Client: Which surface of the target does this binder cover?

Consultant: Mostly loops. The target is an 8-oxo-dGTP diphosphatase from the Patescibacteria group, and the 89-residue minibinder lies across two neighbouring loops and parts of nearby strands and helices. All structures and outcomes here are computed predictions about that interface, not measurements.

Client: The target sequence is MLDQKLEKNKYCVIVNGVVVKDGKILLAQRSLEEKHVPGCWSPPGGKLEETGTVWHALEKTVKKEILEEVGVEVEDKMYLLANNTFEHKEDDLLVLANVFLCKYKSGEPKPLEDTIAVKWVGEDEIGNYEFTHDNVKNYIVKAFEFLKNNQW

The starting binder is SRLEEQLARVEERLGPQAAEYLADVESGRASDRQVDRLAAFYAWFVKTRGEGRSSSPEVIEAFEALREIALSSPQGERFLRAYEAHLRQ

Predicted complex (target, then binder):
Amino acid sequence: MLDQKLEKNKYCVIVNGVVVKDGKILLAQRSLEEKHVPGCWSPPGGKLEETGTVWHALEKTVKKEILEEVGVEVEDKMYLLANNTFEHKEDDLLVLANVFLCKYKSGEPKPLEDTIAVKWVGEDEIGNYEFTHDNVKNYIVKAFEFLKNNQW
Amino acid sequence: SRLEEQLARVEERLGPQAAEYLADVESGRASDRQVDRLAAFYAWFVKTRGEGRSSSPEVIEAFEALREIALSSPQGERFLRAYEAHLRQ
């Protein structure tokens, strides 16, 4: 008999940064060596690992993950484009995902850490990629819609 | 050649690592791990299509090329066994 109520209500918090430059977004490809979703694409991102009281923890984390994974710096001002929950059934893990729209500042994109490829991708090219999750494709569509309707 | 075209298709659509592993499998020089990871990648594609995920015709063609090259290679039997094992997970 398992009492998992408190553990089931705990969320792993993740962030992803949709980095925009000249109307394109930056995608990163996962290594085939990864056990989970090998060879799939997404905007760079990672887990929130801050503990204690930390202000702007999501923004700090996404900025850090973008630099570490693809070598790019982004401007401090960001837009929280979307958030959603989902479940990693394999790991019995609840996830709260936070997606930021980020503006490119500097750096040449390059595959770092466990990233094996990077690409600037236009809206008309999105269909050419296999994403880590359908939710990723959905929020990328939202990003391009935002860019059409807002000066970014 | 047709093989060169198919490997280029895999690289363009599925990325440089998939193309590298596939070329090693095609030549019979892939390690057991390279075969396993390529098989896992293809199995993941098959599973997600069974779950209703859609892909462009170009991505589908690239995965089909990957499968054809791997299965017809000197390491095809090893690829097939790894692929079937991943499907059962």
């Amino acid at each position: 008999m398992l009492d998992q109520k408190l553990e089931k209500n705990k969320y792993c918090v993740i962030v992803n940064g949709v980095v925009v430059k000249d109307g394109k977004i930056l995608l990163a490809q996962r290594s085939l060596e990864e056990k989970h979703v090998p060879g799939c694409w997404s905007p760079p991102g990672g887990k929130l690992e801050e503990t204690g009281t930390v202000w702007h923890a999501l923004e700090k984390t996404v900025k850090k993950e973008i630099l570490e994974e693809v070598g790019v710096e982004v401007e401090d001002k960001m837009y929280l484009l979307a958030n959603n929950t989902f479940e990693h059934k394999e790991d019995d893990l609840l996830v709260l995902a936070n997606v930021f729209l980020c503006k490119y500042k500097s750096g040449e994109p390059k595959p770092l850490e466990d990233t094996i490829a990077v690409k600037w991708v236009g809206e008309d090219e999105i269909g050419n990629y296999e994403f880590t999750h359908d939710n990723v494709k959905n929020y990328i569509v939202k990003a391009f819609e935002f860019l059409k309707n807002n000066q970014w | 050649s047709r093989l060169e075209e198919q490997l280029a298709r895999v690289e363009e659509r599925l990325g440089p690592q998939a193309a590298e592993y596939l070329a090693d499998v095609e030549s019979g020089r892939a390690s057991d791990r390279q075969v396993d990871r390529l098989a896992a990648f293809y199995a993941w594609f098959v599973k997600t299509r069974g779950e209703g995920r859609s892909s462009s015709p170009e991505v589908i063609e690239a995965f089909e090329a990957l499968r054809e090259i791997a299965l017809s290679s000197p390491q095809g039997e090893r690829f097939l066994r790894a692929y079937e094992a991943h499907l059962r997970q």

Binder Trp44, in helix 3, touches target Val37, Cys40 and Glu130. Which way does W44N shift affinity?

Consultant: Sharply upward, by prediction, so this mutant becomes the incumbent, the design that later substitutions build on. Asn44 rests against target Pro38. The site probably suits a small polar side chain better than a bulky ring.

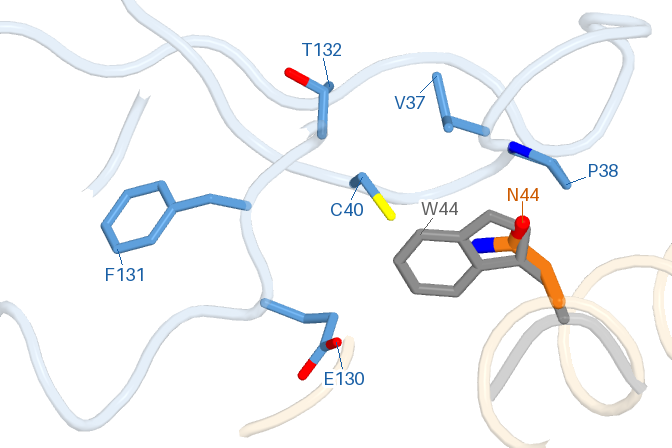
W44N is shown with the old side chain gray, the new one orange, and target residues including Val37, Pro38, Cys40 and Glu130 blue. Here and below, any dashes link polar atoms that lie close in one sampled model; some don't hold up in repeat predictions, and the text doesn't count them.

Client: Binder Ala18, in helix 2, touches target Leu32, while Arg37, in helix 3, hydrogen-bonds to the target backbone at Leu32 and Glu34. How would A18Q with R37M change the interaction?

Consultant: They are predicted to weaken it greatly, and no reliable bound arrangement emerges. Methionine cannot supply arginine's hydrogen bonds, and glutamine may crowd Leu32, but their effects cannot be separated.

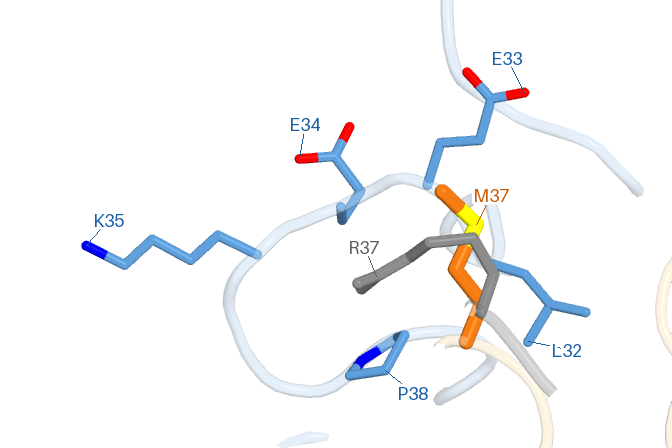
R37M is shown beside target Leu32, Glu33 and Glu34.

Client: Binder loop residue Arg53 forms a salt bridge with target Asp134, touches His133 and hydrogen-bonds to the Phe131 backbone. What consequence does R53H have?

Consultant: Modelled binding becomes weaker. His53 still touches His133 and Asp134, but the salt bridge and hydrogen bond go. Its short, rigid side chain may offer nothing in their place.

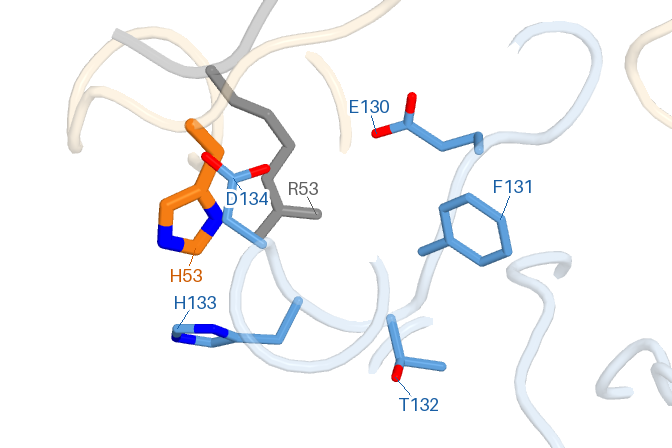
R53H is shown with target Phe131, His133 and Asp134.

Client: Take that same Arg53, plus binder Val59 in helix 4, which touches target Asn128. Is complex formation favoured by R53Q with V59I?

Consultant: Favoured, in the prediction, and both join W44N in the incumbent. Gln53 hydrogen-bonds to the target's Asp134 backbone, and Ile59 spans Asn128, Tyr129 and Glu130. Binder Ser54 also gains hydrogen bonds to target Asp134 and Lys137. These gains plausibly outweigh the lost salt bridge, though neither substitution can take sole credit.

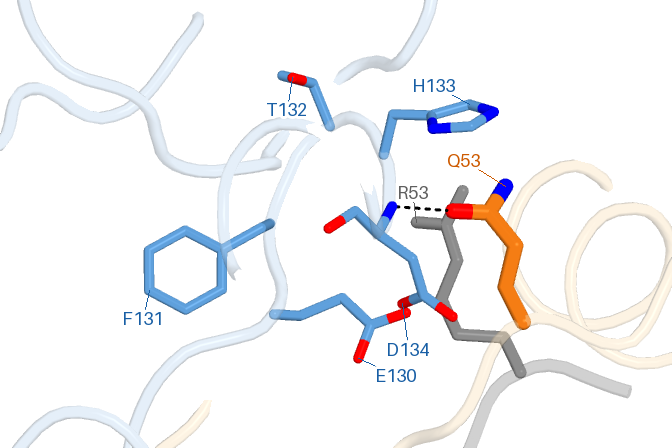
R53Q is shown near target His133 and Asp134.

Client: Binder Phe41, in helix 3, lies against target Leu32, Pro38 and Gly39. Where does F41P send affinity?

Consultant: Predicted affinity drops steeply. Pro41 misses Gly39, and binder Ala18 and Asn44 lose contacts too, although Arg13 now meets target Asn128. Proline probably covers too little surface and may distort the helix.

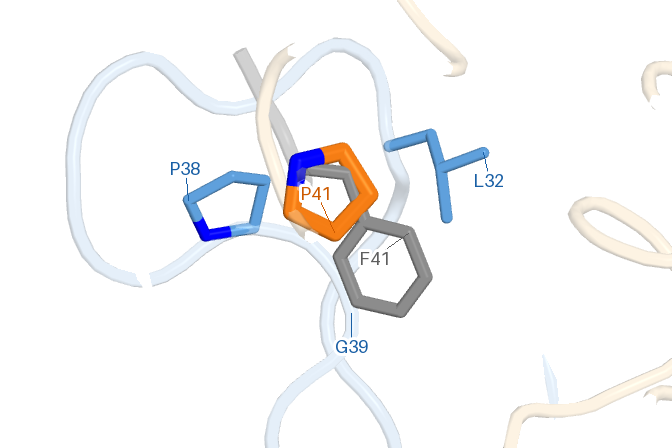
F41P is shown with target Leu32, Pro38 and Gly39.

Client: How would A18M, at the binder alanine touching target Leu32, alter the interaction?

Consultant: It is expected to weaken it greatly. Met18 reaches target Gly39 as well as Leu32, but binder Asn44, Ser54 and Ile59 each lose contacts. A longer side chain here may push the binder out of position.

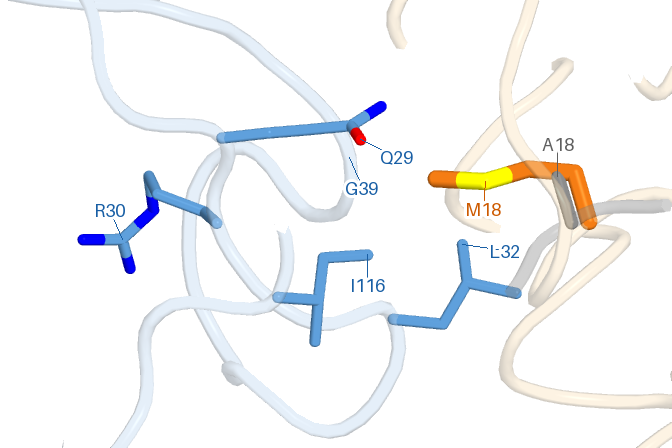
A18M is shown among target Gln29, Leu32, Gly39 and Ile116.

Client: Binder Arg13, in helix 1, hydrogen-bonds to target Asn128. What does R13M do to binding?

Consultant: Computed binding is about the same, so the incumbent stays. Met13 touches Asn128 without the hydrogen bond, which suggests that simple contact can stand in for it.

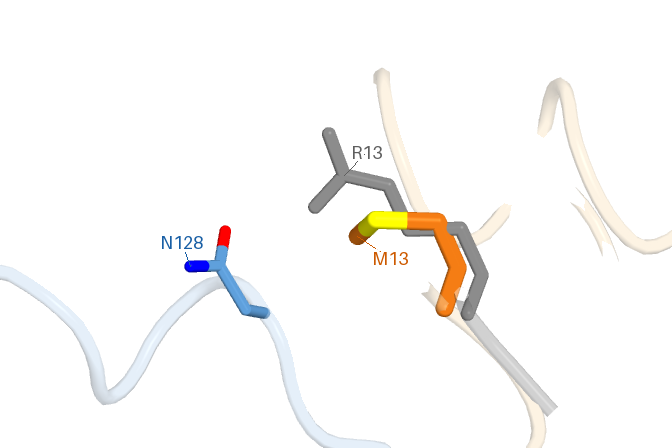
R13M is shown next to target Asn128.

Client: Binder Asn44 sits by target Val37 and Pro38. Does N44Y favour or disfavour the complex?

Consultant: The prediction strongly disfavours it. Tyr44 adds contact with target Cys40 and a hydrogen bond to the Thr132 backbone, but binder Ser54 loses its backbone bond to target Asp134. As with tryptophan, a large ring here seems to cost more than it gains.

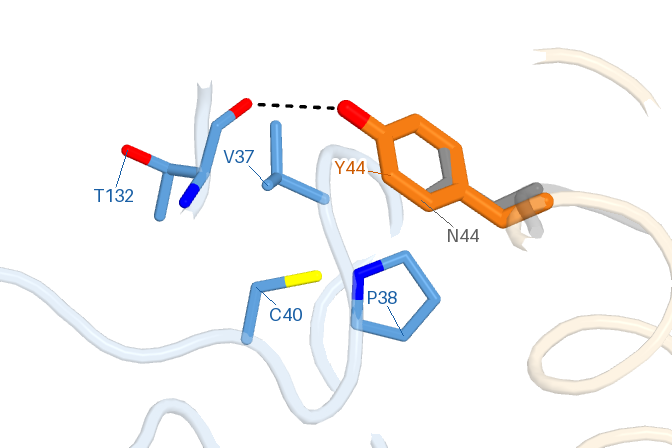
N44Y is shown with target Val37, Pro38, Cys40 and Thr132.

Client: Binder Ala40, in helix 3, only grazes target Pro38, while its neighbour Phe41 covers Leu32, Pro38 and Gly39. Which way does affinity move with A40I and F41L?

Consultant: Far downward, by prediction. The mutant has no dependable placement on the target, so contacts cannot explain the result. Crowding at position 40, loss of the ring, or both could be responsible.

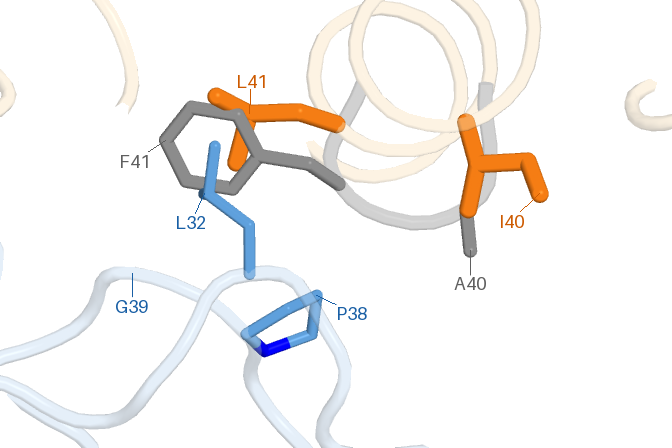
A40I and F41L are shown by target Leu32, Pro38 and Gly39.

Client: Back at binder Ala18, against target Leu32, how would A18L change the interaction?

Consultant: It would be much weaker in the model, with no trustworthy complex to inspect. Taken with methionine, this suggests too little room for a large side chain, even a hydrophobic one.

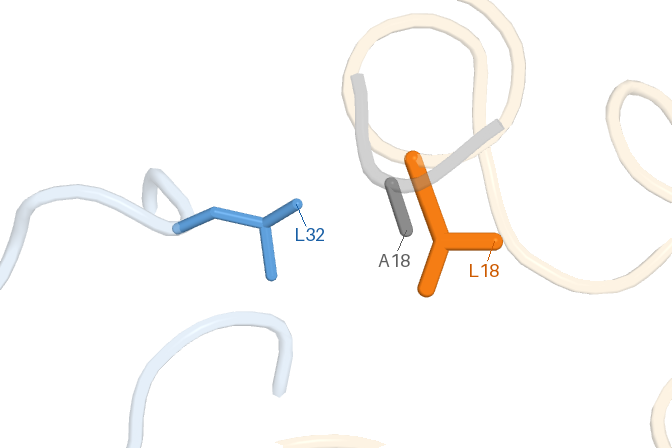
A18L is shown beside target Leu32.

Client: What follows from F41L alone, replacing the binder's ring over target Leu32, Pro38 and Gly39?

Consultant: Predicted binding becomes much weaker. Leu41 keeps only Leu32, and binder Ala18, Arg37 and Ser54 also lose contacts. Hydrophobicity alone seems insufficient: the broad, flat ring is probably what spans this patch.

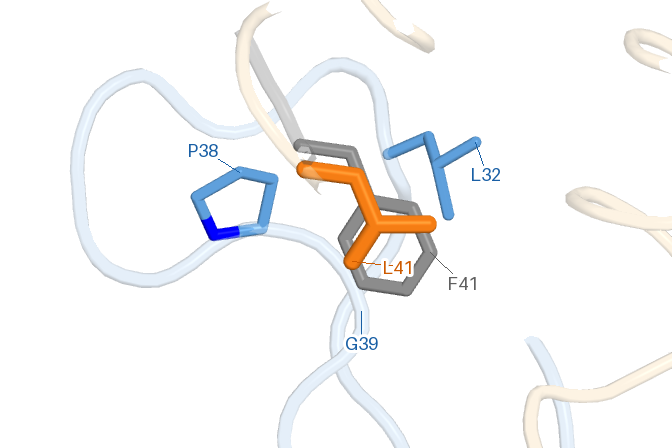
F41L is shown against target Leu32, Pro38 and Gly39.

Client: Binder Arg37 lies along target Leu32 and Glu33 while bonding to the Leu32 and Glu34 backbone. Is complex formation favoured by R37F?

Consultant: It is predicted to be heavily disfavoured. Phe37 retains only the Glu33 contact. Like methionine, it cannot donate side-chain hydrogen bonds, which are likely what holds this target loop.

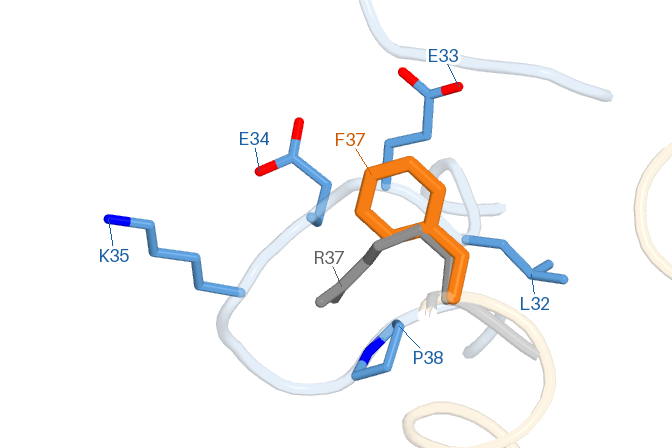
R37F is shown along target Leu32, Glu33 and Glu34.

Client: Binder loop residue Ser55 hydrogen-bonds to target Glu130. In which direction does S55H shift affinity?

Consultant: Downward, as computed. His55 keeps that bond and binder Ser54 gains one to target Asp134, but binder Gln17 loses its bond to target Ser31. The larger residue may shift how the binder sits.

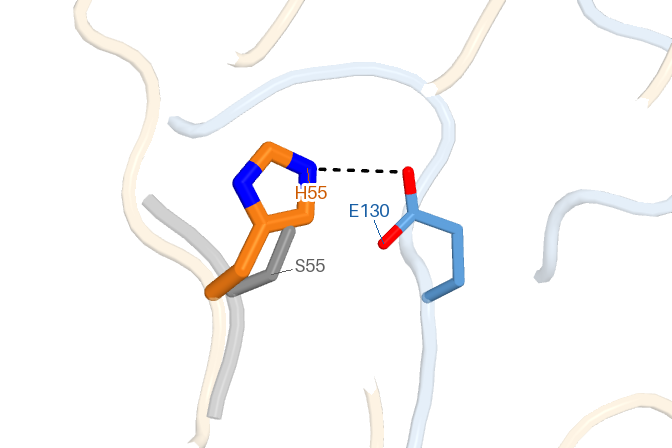
S55H is shown with target Glu130.

Client: How would R13Y, at the binder arginine bonded to target Asn128, affect the interaction?

Consultant: It is predicted to strengthen it, and Tyr13 enters the incumbent. It leans on Asn128 without a hydrogen bond. Methionine does too, so the contacts alone don't explain the gain; perhaps a flat ring fits the amide better.

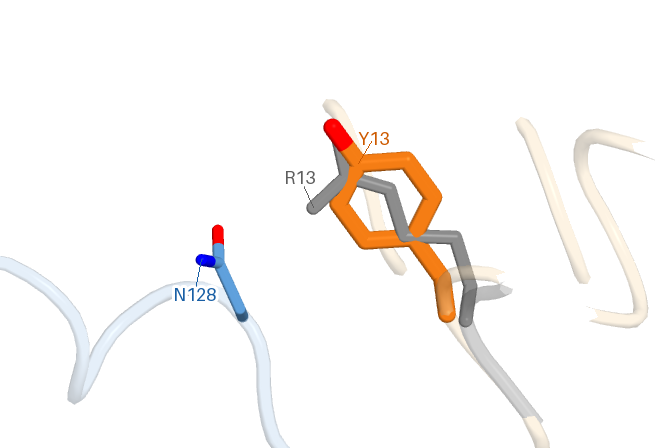
R13Y is shown beside target Asn128.

Client: Binder Gln17, in helix 2, hydrogen-bonds to target Ser31 and the Leu32 backbone, and touches Leu32 and Ile116. What consequence does Q17R have?

Consultant: Binding is expected to weaken. Arg17 still touches Leu32 and Ile116, but the hydrogen bonds vanish and binder Ala18 leaves Leu32. Glutamine's amide probably has the length and geometry those bonds need.

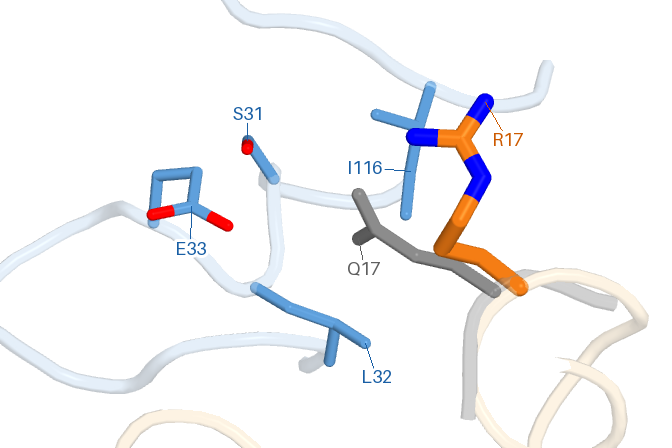
Q17R is shown among target Ser31, Leu32 and Ile116.

Client: Binder Ile59 rests on target Asn128, Tyr129 and Glu130. Is the complex favoured or disfavoured by I59K?

Consultant: Disfavoured, in the model. Lys59 gains a salt bridge to Glu130 and a bond to the Tyr129 backbone, and other contacts appear, but binder Asn44 and Gln53 lose touch with target Pro38 and His133, respectively. The new charge pair may not repay that rearrangement and the cost of shedding water.

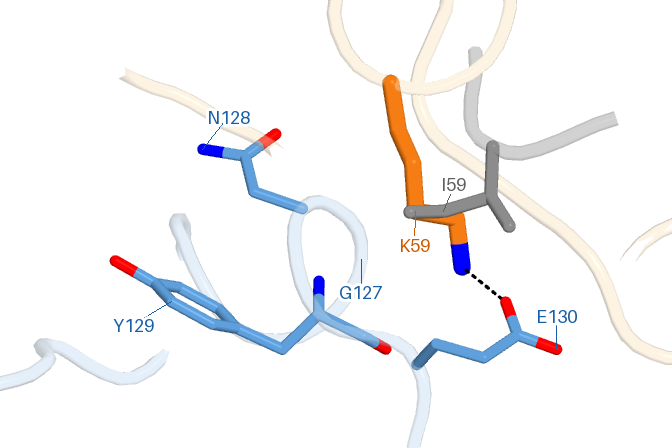
I59K is shown with target Asn128, Tyr129 and Glu130.

Client: Which way does S55Y move affinity, given binder Ser55's hydrogen bond to target Glu130?

Consultant: Predicted affinity falls sharply. Tyr55 touches Glu130 without bonding to it. Binder Asn44 bonds there instead but leaves target Pro38, and binder Tyr13 and Gln53 lose contacts. As with histidine, bulk is the likely problem.

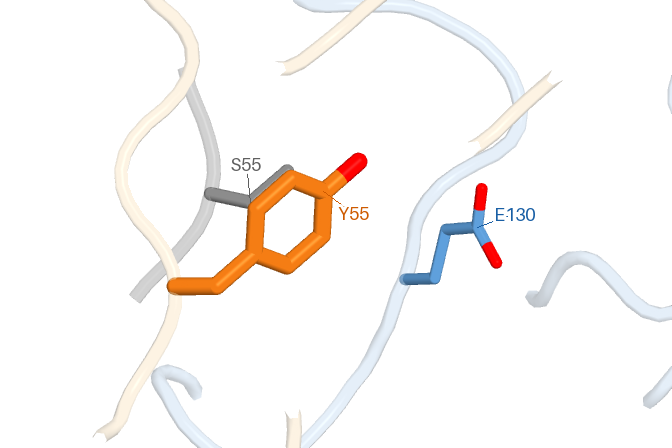
S55Y is shown next to target Glu130.

Client: Which design is best overall?

Consultant: The one carrying R13Y, W44N, R53Q and V59I. It is predicted to bind far better than the start, with a confidently modelled interface. Its sequence is SRLEEQLARVEEYLGPQAAEYLADVESGRASDRQVDRLAAFYANFVKTRGEGQSSSPEIIEAFEALREIALSSPQGERFLRAYEAHLRQ

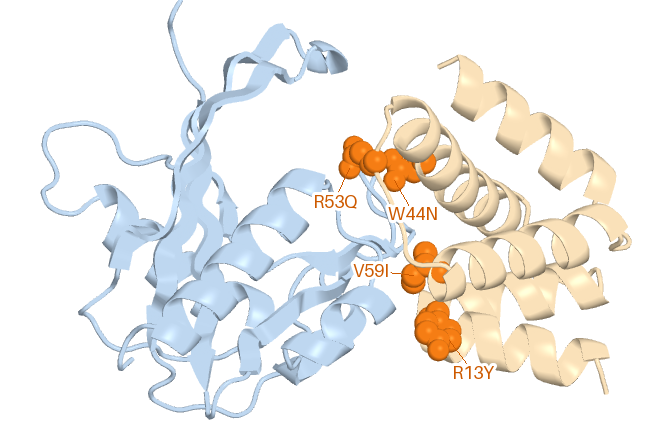
The whole final complex is shown with the target pale blue, the binder pale orange, and side chains that differ from the start as orange spheres.

Client: So what does this target want from a binder?

Consultant: Around target Leu32 to Gly39, the predictions favour close fit and hydrogen bonds to the backbone. On the binder, that means an amide at Gln17, a tiny side chain at Ala18, hydrogen-bond donors at Arg37, an aromatic ring at Phe41 and a compact polar residue at Asn44. Binder Tyr21 and Arg33 engage target Glu33, though no mutant tests them.

Along target Gly127 to Lys137, they favour the binder's aromatic Tyr13, small polar Ser55, and Gln53 together with hydrophobic Ile59, with Ser54 and Ser56 adding hydrogen bonds.

They argue against bulk at binder positions 18, 44 and 55, removing the ring at 41 or the donors at 37, histidine at 53, and positive charge at 17 or 59. A new local contact often fails to improve predicted binding when contacts elsewhere are lost with it.